# Mutational analysis of a minibinder against very short patch repair endonuclease

The target was very short patch repair endonuclease from Alphaproteobacteria: MPSDSSTQPEPPVPAARSALMSRVRGANTKPELVVRRAVHALGYRFRLHRRDLPGSPDLVFPRLRLALFVHGCFWHRHQGCRRTTTPKTRVEFWANKFEANVRRDERVVAELQALGWRCETIWECETARPDELQPKLKRLLEAADRRPVS

The starting design was a 74-residue minibinder: MSDFEEVLEEFRKMRKNPKLYKAMTDEEKELMEAAIKELPVEPFDPEDSRGRKVLDALERLKFRLDEKLEELKQ

Predicted structure:
Amino acid sequence: MPSDSSTQPEPPVPAARSALMSRVRGANTKPELVVRRAVHALGYRFRLHRRDLPGSPDLVFPRLRLALFVHGCFWHRHQGCRRTTTPKTRVEFWANKFEANVRRDERVVAELQALGWRCETIWECETARPDELQPKLKRLLEAADRRPVS
Amino acid sequence: MSDFEEVLEEFRKMRKNPKLYKAMTDEEKELMEAAIKELPVEPFDPEDSRGRKVLDALERLKFRLDEKLEELKQ
Repeated sequence: MPSDSSTQPEPPVPAARSALMSRVRGANTKPELVVRRAVHALGYRFRLHRRDLPGSPDLVFPRLRLALFVHGCFWHRHQGCRRTTTPKTRVEFWANKFEANVRRDERVVAELQALGWRCETIWECETARPDELQPKLKRLLEAADRRPVS
Repeated sequence: MSDFEEVLEEFRKMRKNPKLYKAMTDEEKELMEAAIKELPVEPFDPEDSRGRKVLDALERLKFRLDEKLEELKQ
């Protein structure tokens, strides 16, 4: 029996583009959400969508000219941190990737500083301890509030 | 070879490994399949912040899958 090609519907516009971005965003939300909540509890306003800034900082405080990054300890090589372990497989390959991450982080900070922005980092391990995170955030936000970069 | 092309090449090989694929979580499968499907059609600029975040997520997945593959050989 011949097939009837006239009944084949066109597929809908695929959701594949939104699916990839949705899954990427979901994979990176927990430490950032902890920091957002802590900052909000301290009474500071911030923006999340400053794509015009080098490195697209996780939190941006325009009034304070402060860019805040929330970094995974393993991937961004938090010095002295127990989470910054050596990979078990393909060690040289992953070392090169980690070194590239560190160099990019350094370049981004230098670029932001050249534009007059303060840069601070919150590490993933710090978000696991609210009793340590809150005082750190208070200190850096109050310091930036007292001396805004003009 | 770009970092995106490297990851995609690895994912295509890993998808063909039935023991590894069955060992992946649903979340891992969905991310891998979305990357294989979307990136060749509309690639990201690796210097764009969105491209950087996508690449980081895919490299994290590759890292986890490299460890699973090594465990399966034993």

The site combined an aromatic patch (target F74, W75, F93 and W94), an aliphatic patch (L20, M21 and V24) and many basic residues, including R23, R90, K97 and R104. The binder met it mainly through helix 4, helix 3 and the loop between them. All structures and effects described here were computed, and none was measured. Each variant was compared with the template, the best design up to that point.

## 1. E10I+E67R

When it came to E10I+E67R, predicted binding got worse. Binder E10 had grazed target R90, and E67 had grazed K88 and T89; the variant could not be placed reliably. Removing two acids beside basic residues may have been unfavorable, but their effects were not separated.

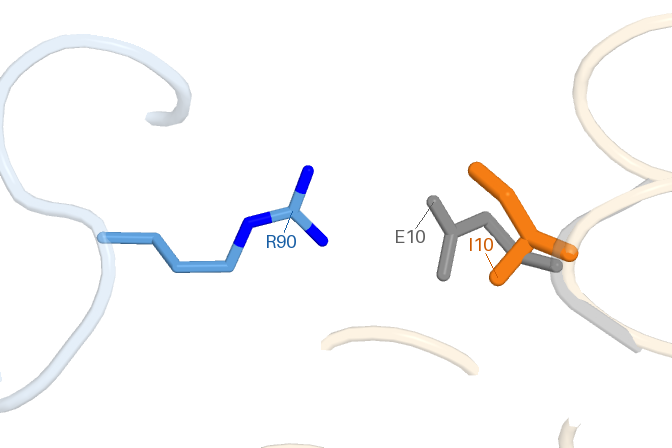
E10I is overlaid on the earlier pose near target R90, with the old side chain gray, the new one orange and the target blue. Dashes in these pictures mark polar contacts in a single prediction; the discussion ignores those that don't recur across predictions.

## 2. R60G

With R60G, expected affinity was lowered relative to the template. Binder R60, in helix 4, had rested against target W75, and the variant had no dependable binding pose. Glycine offers no side chain for packing and may also have loosened the helix.

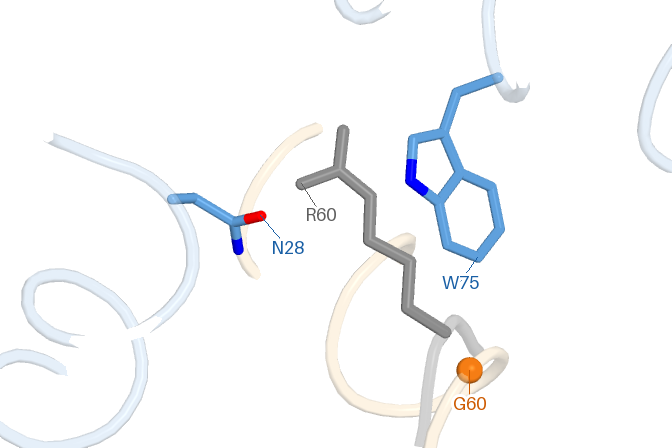
R60G is shown with target N28 and W75.

## 3. R60V

R60V was a probable impairment in the model. Again, no convincing complex emerged. Valine is hydrophobic but short and poorly suited to helices, so it may have replaced neither arginine's reach toward target W75 nor its support of the fold.

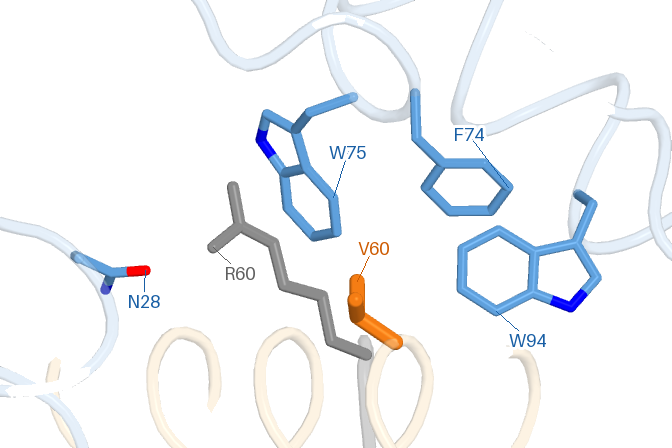
R60V is shown with target N28, F74, W75 and W94.

## 4. E59Q+K62E

For E59Q+K62E, predicted binding improved. Binder K62 had sat near the like charge of target R90, whereas E62 formed a salt bridge with it and still packed against F93 and W94. Binder Q59 traded the glutamate's contacts with target W94 and K97, including a salt bridge, for packing against W75. Relief of repulsion is a plausible explanation, although neither mutation was tested alone. Both entered the template.

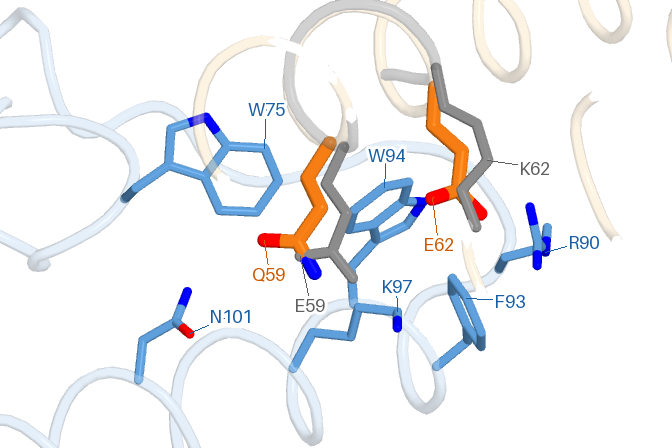
E59Q+K62E is shown with target W75, R90, F93, W94, K97 and N101.

## 5. R50T+A57P

R50T+A57P sent computed binding far below that of the template. Binder R50 had only brushed target M21, while A57 had lain against V24; the variant's position was uncertain. Proline lacks a backbone amide hydrogen and could have disrupted helix 4, though the threonine may also have contributed.

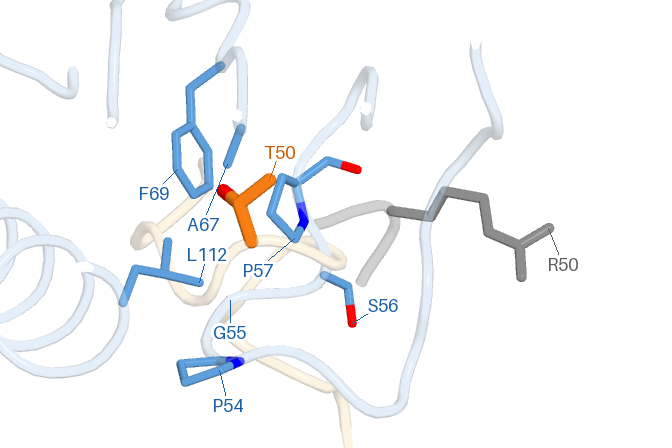
R50T is overlaid on the earlier pose near target G55, S56 and neighboring residues.

## 6. D56F

When it came to D56F, predicted binding got much better. The aspartate in binder helix 4 had packed against target W75 alone, while the phenylalanine also reached H76 and N101. A broad nonpolar ring probably covered this partly aromatic surface better than a small charged group. The mutation was carried forward.

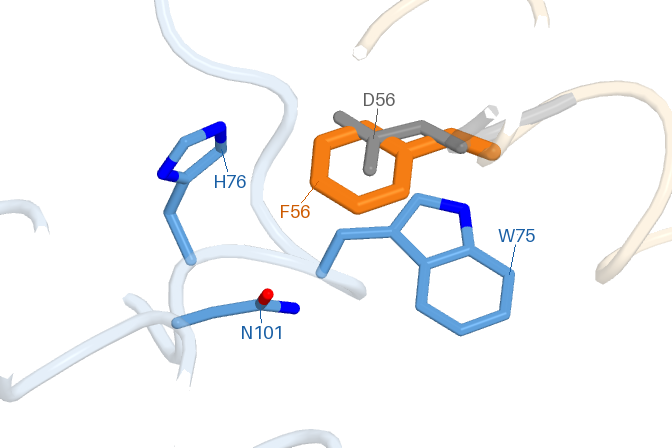
D56F is shown with target W75, H76 and N101.

## 7. A34F

With A34F, modelled affinity was lowered. The alanine in binder helix 3 had contacted target L20, and the phenylalanine added A16 and A19. Elsewhere, binder E38 lost its packing against target R17, and binder D48 its hydrogen bond to target S56. The extra bulk may have shifted the binder on the site.

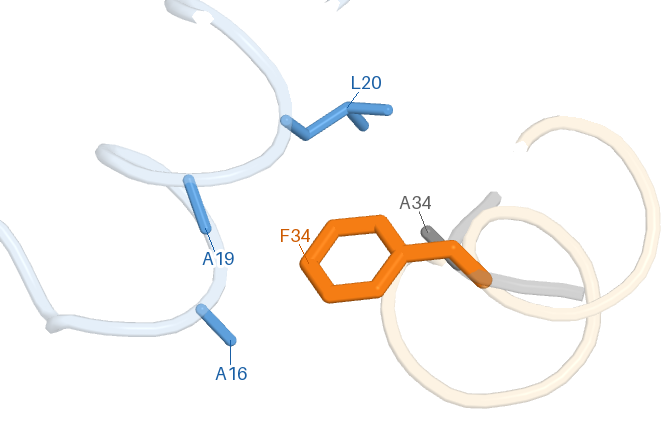
A34F is shown with target A16, A19 and L20.

## 8. F63M

F63M was a large probable improvement in the model. Binder M63, in helix 4, retained the phenylalanine's contacts with target F74, P87 and W94 and added W75. A flexible side chain presumably fitted among these rings better than another rigid ring did. It joined the template.

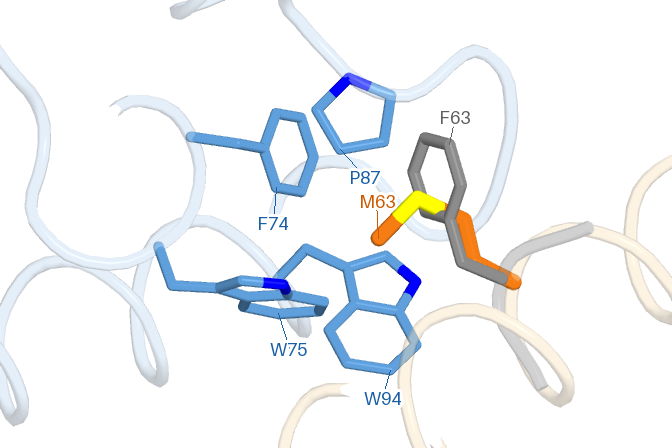
F63M is shown with target F74, W75, P87 and W94.

## 9. F44Y+F56N

For F44Y+F56N, predicted binding worsened. In the binder's loop, Y44 added target L20 to the existing M21 contact. Binder N56 kept target W75 but lost H76 and N101, and binder S49 exchanged its hydrogen bonds with target S56 for one with D58. Reduced packing at position 56 was a possible cause, though this pair could not establish it.

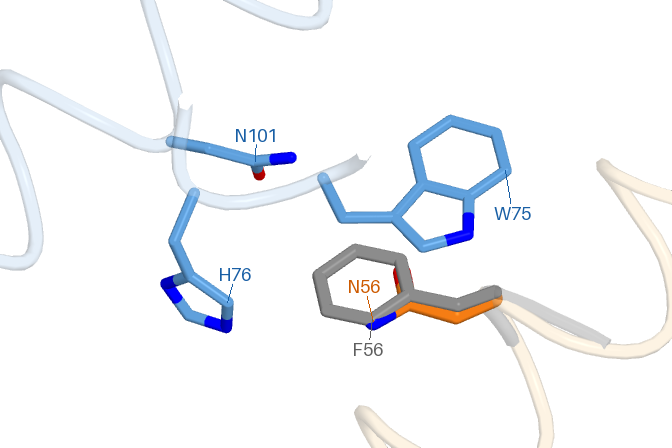
F56N is shown with target W75, H76 and N101.

## 10. E10F+A34V

E10F+A34V left computed binding about level with the template. Binder F10, like the glutamate, scarcely met target R90, and binder V34 packed against target L20 as alanine had. The modest enlargement at position 34 appeared to be tolerated. Neither mutation was kept.

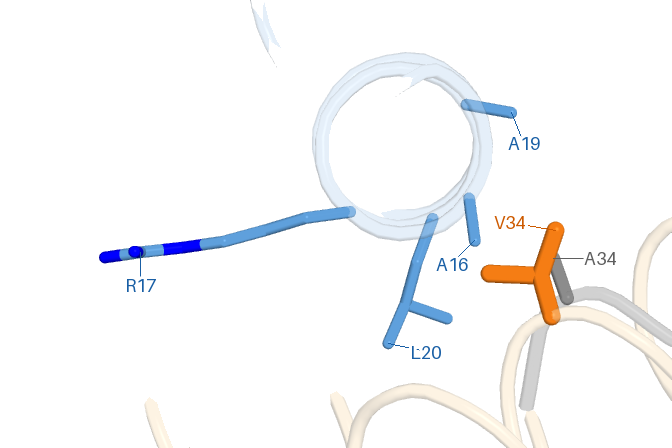
A34V is shown with target A16, R17, A19 and L20.

## 11. E67Q

When it came to E67Q, predicted binding stayed about where it was. Binder E67 had packed against target K88, whereas the glutamine only skimmed T89. Neither that contact nor the charge seemed essential, and the template was unchanged.

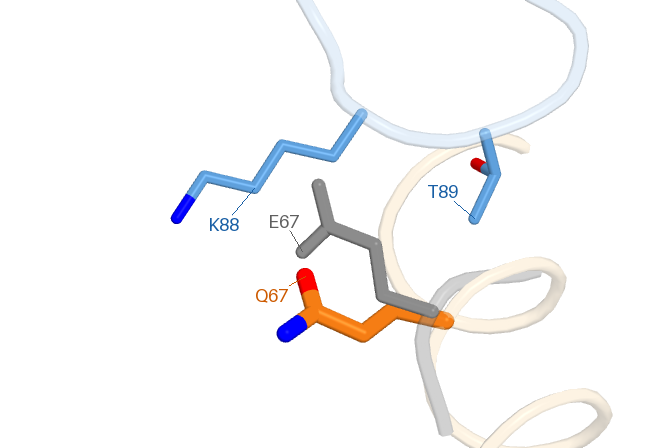
E67Q is shown with target K88 and T89.

## 12. D66E

With D66E, expected affinity was neither appreciably raised nor lowered. The longer acid in binder helix 4 preserved the packing and salt bridge with target R90 and added hydrogen bonds to T89 and W94. The contacts did not explain why these brought no gain. D66 was retained.

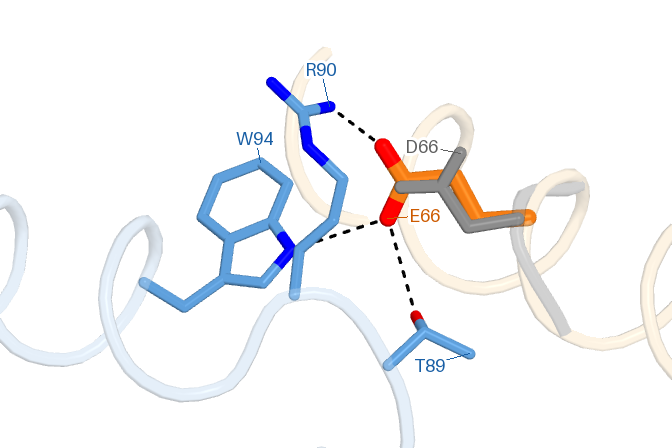
D66E is shown with target T89, R90 and W94.

## 13. F56N

F56N alone was a probable impairment in the model. Binder N56 again touched target W75 without reaching H76 or N101. This mutation was therefore sufficient for a predicted loss without F44Y, consistent with a need for broad packing at position 56.

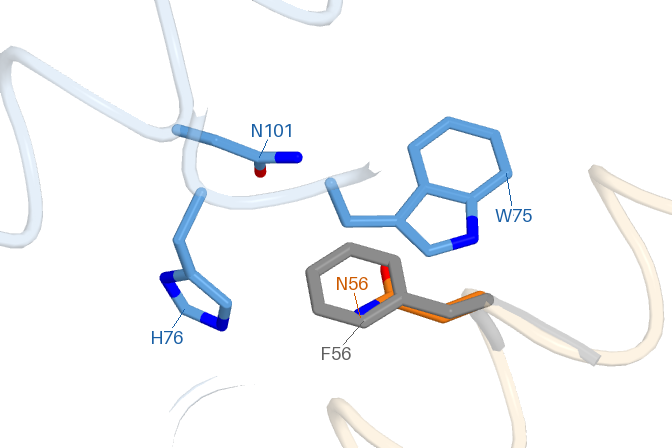
The single mutation F56N is shown with target W75, H76 and N101.

## 14. E30D

For E30D, predicted binding held. The shorter acid in binder helix 3 maintained the salt bridge with target R23 and also packed against it. Either length apparently served this charge pair, and the template kept E30.

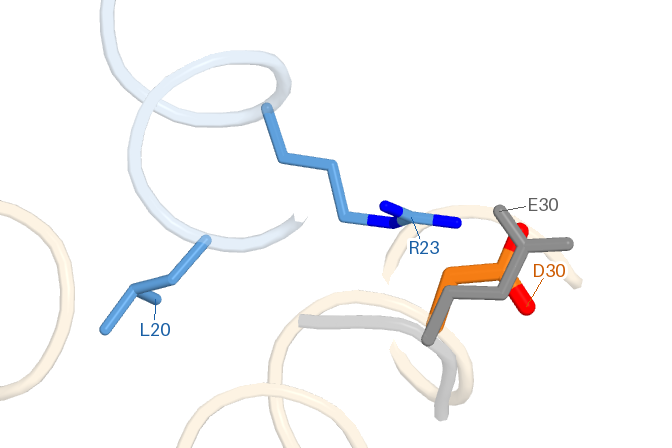
E30D is shown with target L20 and R23.

## 15. A34L

A34L put computed binding far below that of the template. Binder A34 had sat against target L20, but the leucine variant yielded no trustworthy pose. Together with the phenylalanine and valine variants, this suggested limited room, although size alone did not explain why leucine fared worse than phenylalanine.

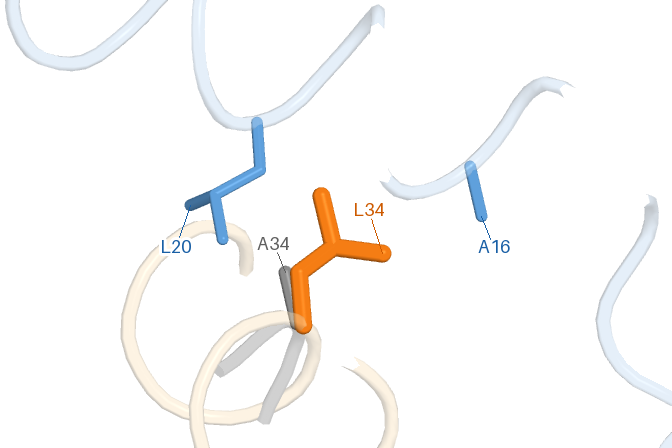
A34L is shown with target A16 and L20.

## 16. Q59W+D66E

When it came to Q59W+D66E, predicted binding remained much the same. Binder W59 added target K97 to the glutamine's contacts with W75 and W94, and binder E66 again formed hydrogen bonds to target T89 and W94. Since D66E alone had been neutral, the tryptophan seemed to offer little. The pair was not adopted.

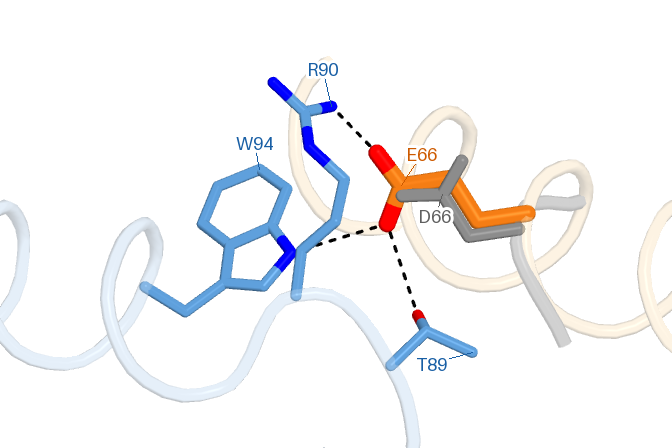
D66E is shown in this double variant with target T89, R90 and W94.

## 17. K53E+F56M

With K53E+F56M, modelled affinity was lowered. Binder K53, in helix 4, had formed salt bridges with target E32 and D58 and a backbone hydrogen bond with N28. The glutamate instead paired with target R25 and K30 and packed against V24. Binder M56 kept target W75 but lost H76 and N101. Either mutation could have been responsible.

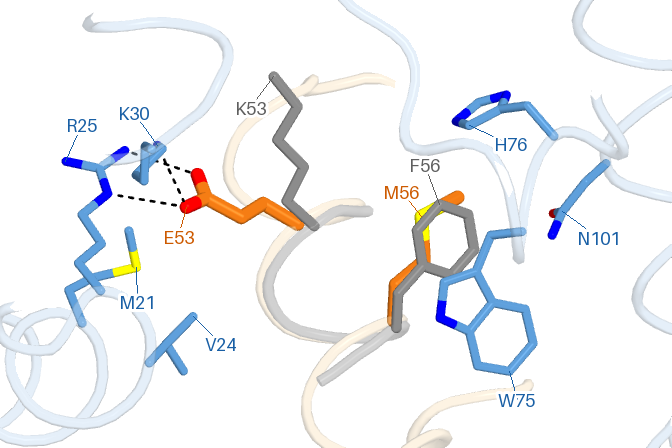
K53E+F56M is shown with target M21, V24, R25, K30, W75, H76 and N101.

## 18. Q59W+R60K

Q59W+R60K was probably a wash, according to the model. Binder W59 again reached target K97. Binder R60 had packed against target F74 in this template, whereas the lysine only grazed W75. Tolerance of lysine, unlike glycine or valine earlier, suggested that a long, helix-compatible residue mattered more than a particular contact. The template stood.

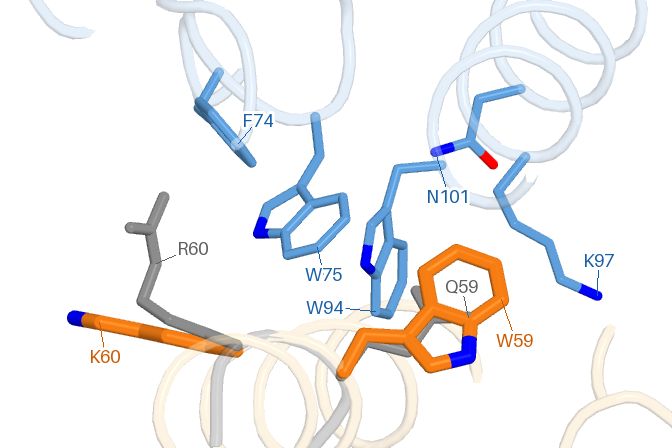
Q59W+R60K is shown with target F74, W75, W94, K97 and N101.

## Final design

The best design carried D56F+E59Q+K62E+F63M. It was predicted to bind far better than the starting design, with a confidently modelled interface.

Its sequence was: MSDFEEVLEEFRKMRKNPKLYKAMTDEEKELMEAAIKELPVEPFDPEDSRGRKVLFALQRLEMRLDEKLEELKQ

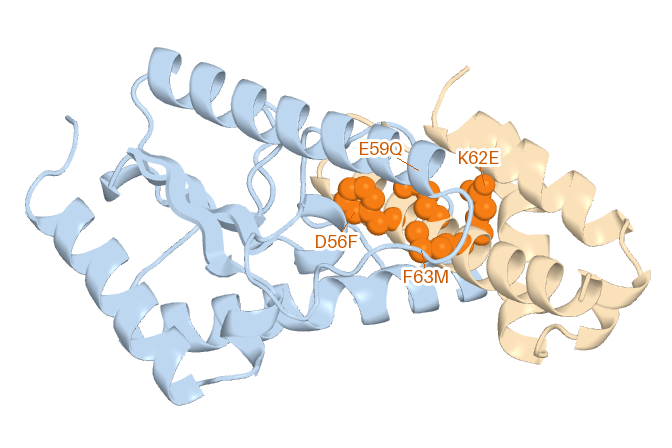
The final complex is shown with the target pale blue, the binder pale orange and the mutated side chains as orange spheres.

## What the target wants from a binder

The predictions favored close packing of binder helix 4 against the target's aromatic patch. The clearest preferences were phenylalanine at binder position 56, spanning target W75, H76 and N101, and methionine at 63, among target F74, W75, P87 and W94. Binder Q59 and E62 were favored as a pair, with E62 joining D66 in salt bridges to target R90. Either acid served at binder positions 30 and 66.

The target's basic character did not make every added acid useful: binder K53 faced acidic partners, and the variant that reversed its charge fared worse, albeit with a second mutation. The predictions also favored a small residue at binder position 34 and a long, basic one at 60. They argued against leucine or phenylalanine at 34, small polar residues at 56, glycine or valine at 60 and, less certainly, proline within helix 4. Additional contacts alone did not ensure better predicted binding.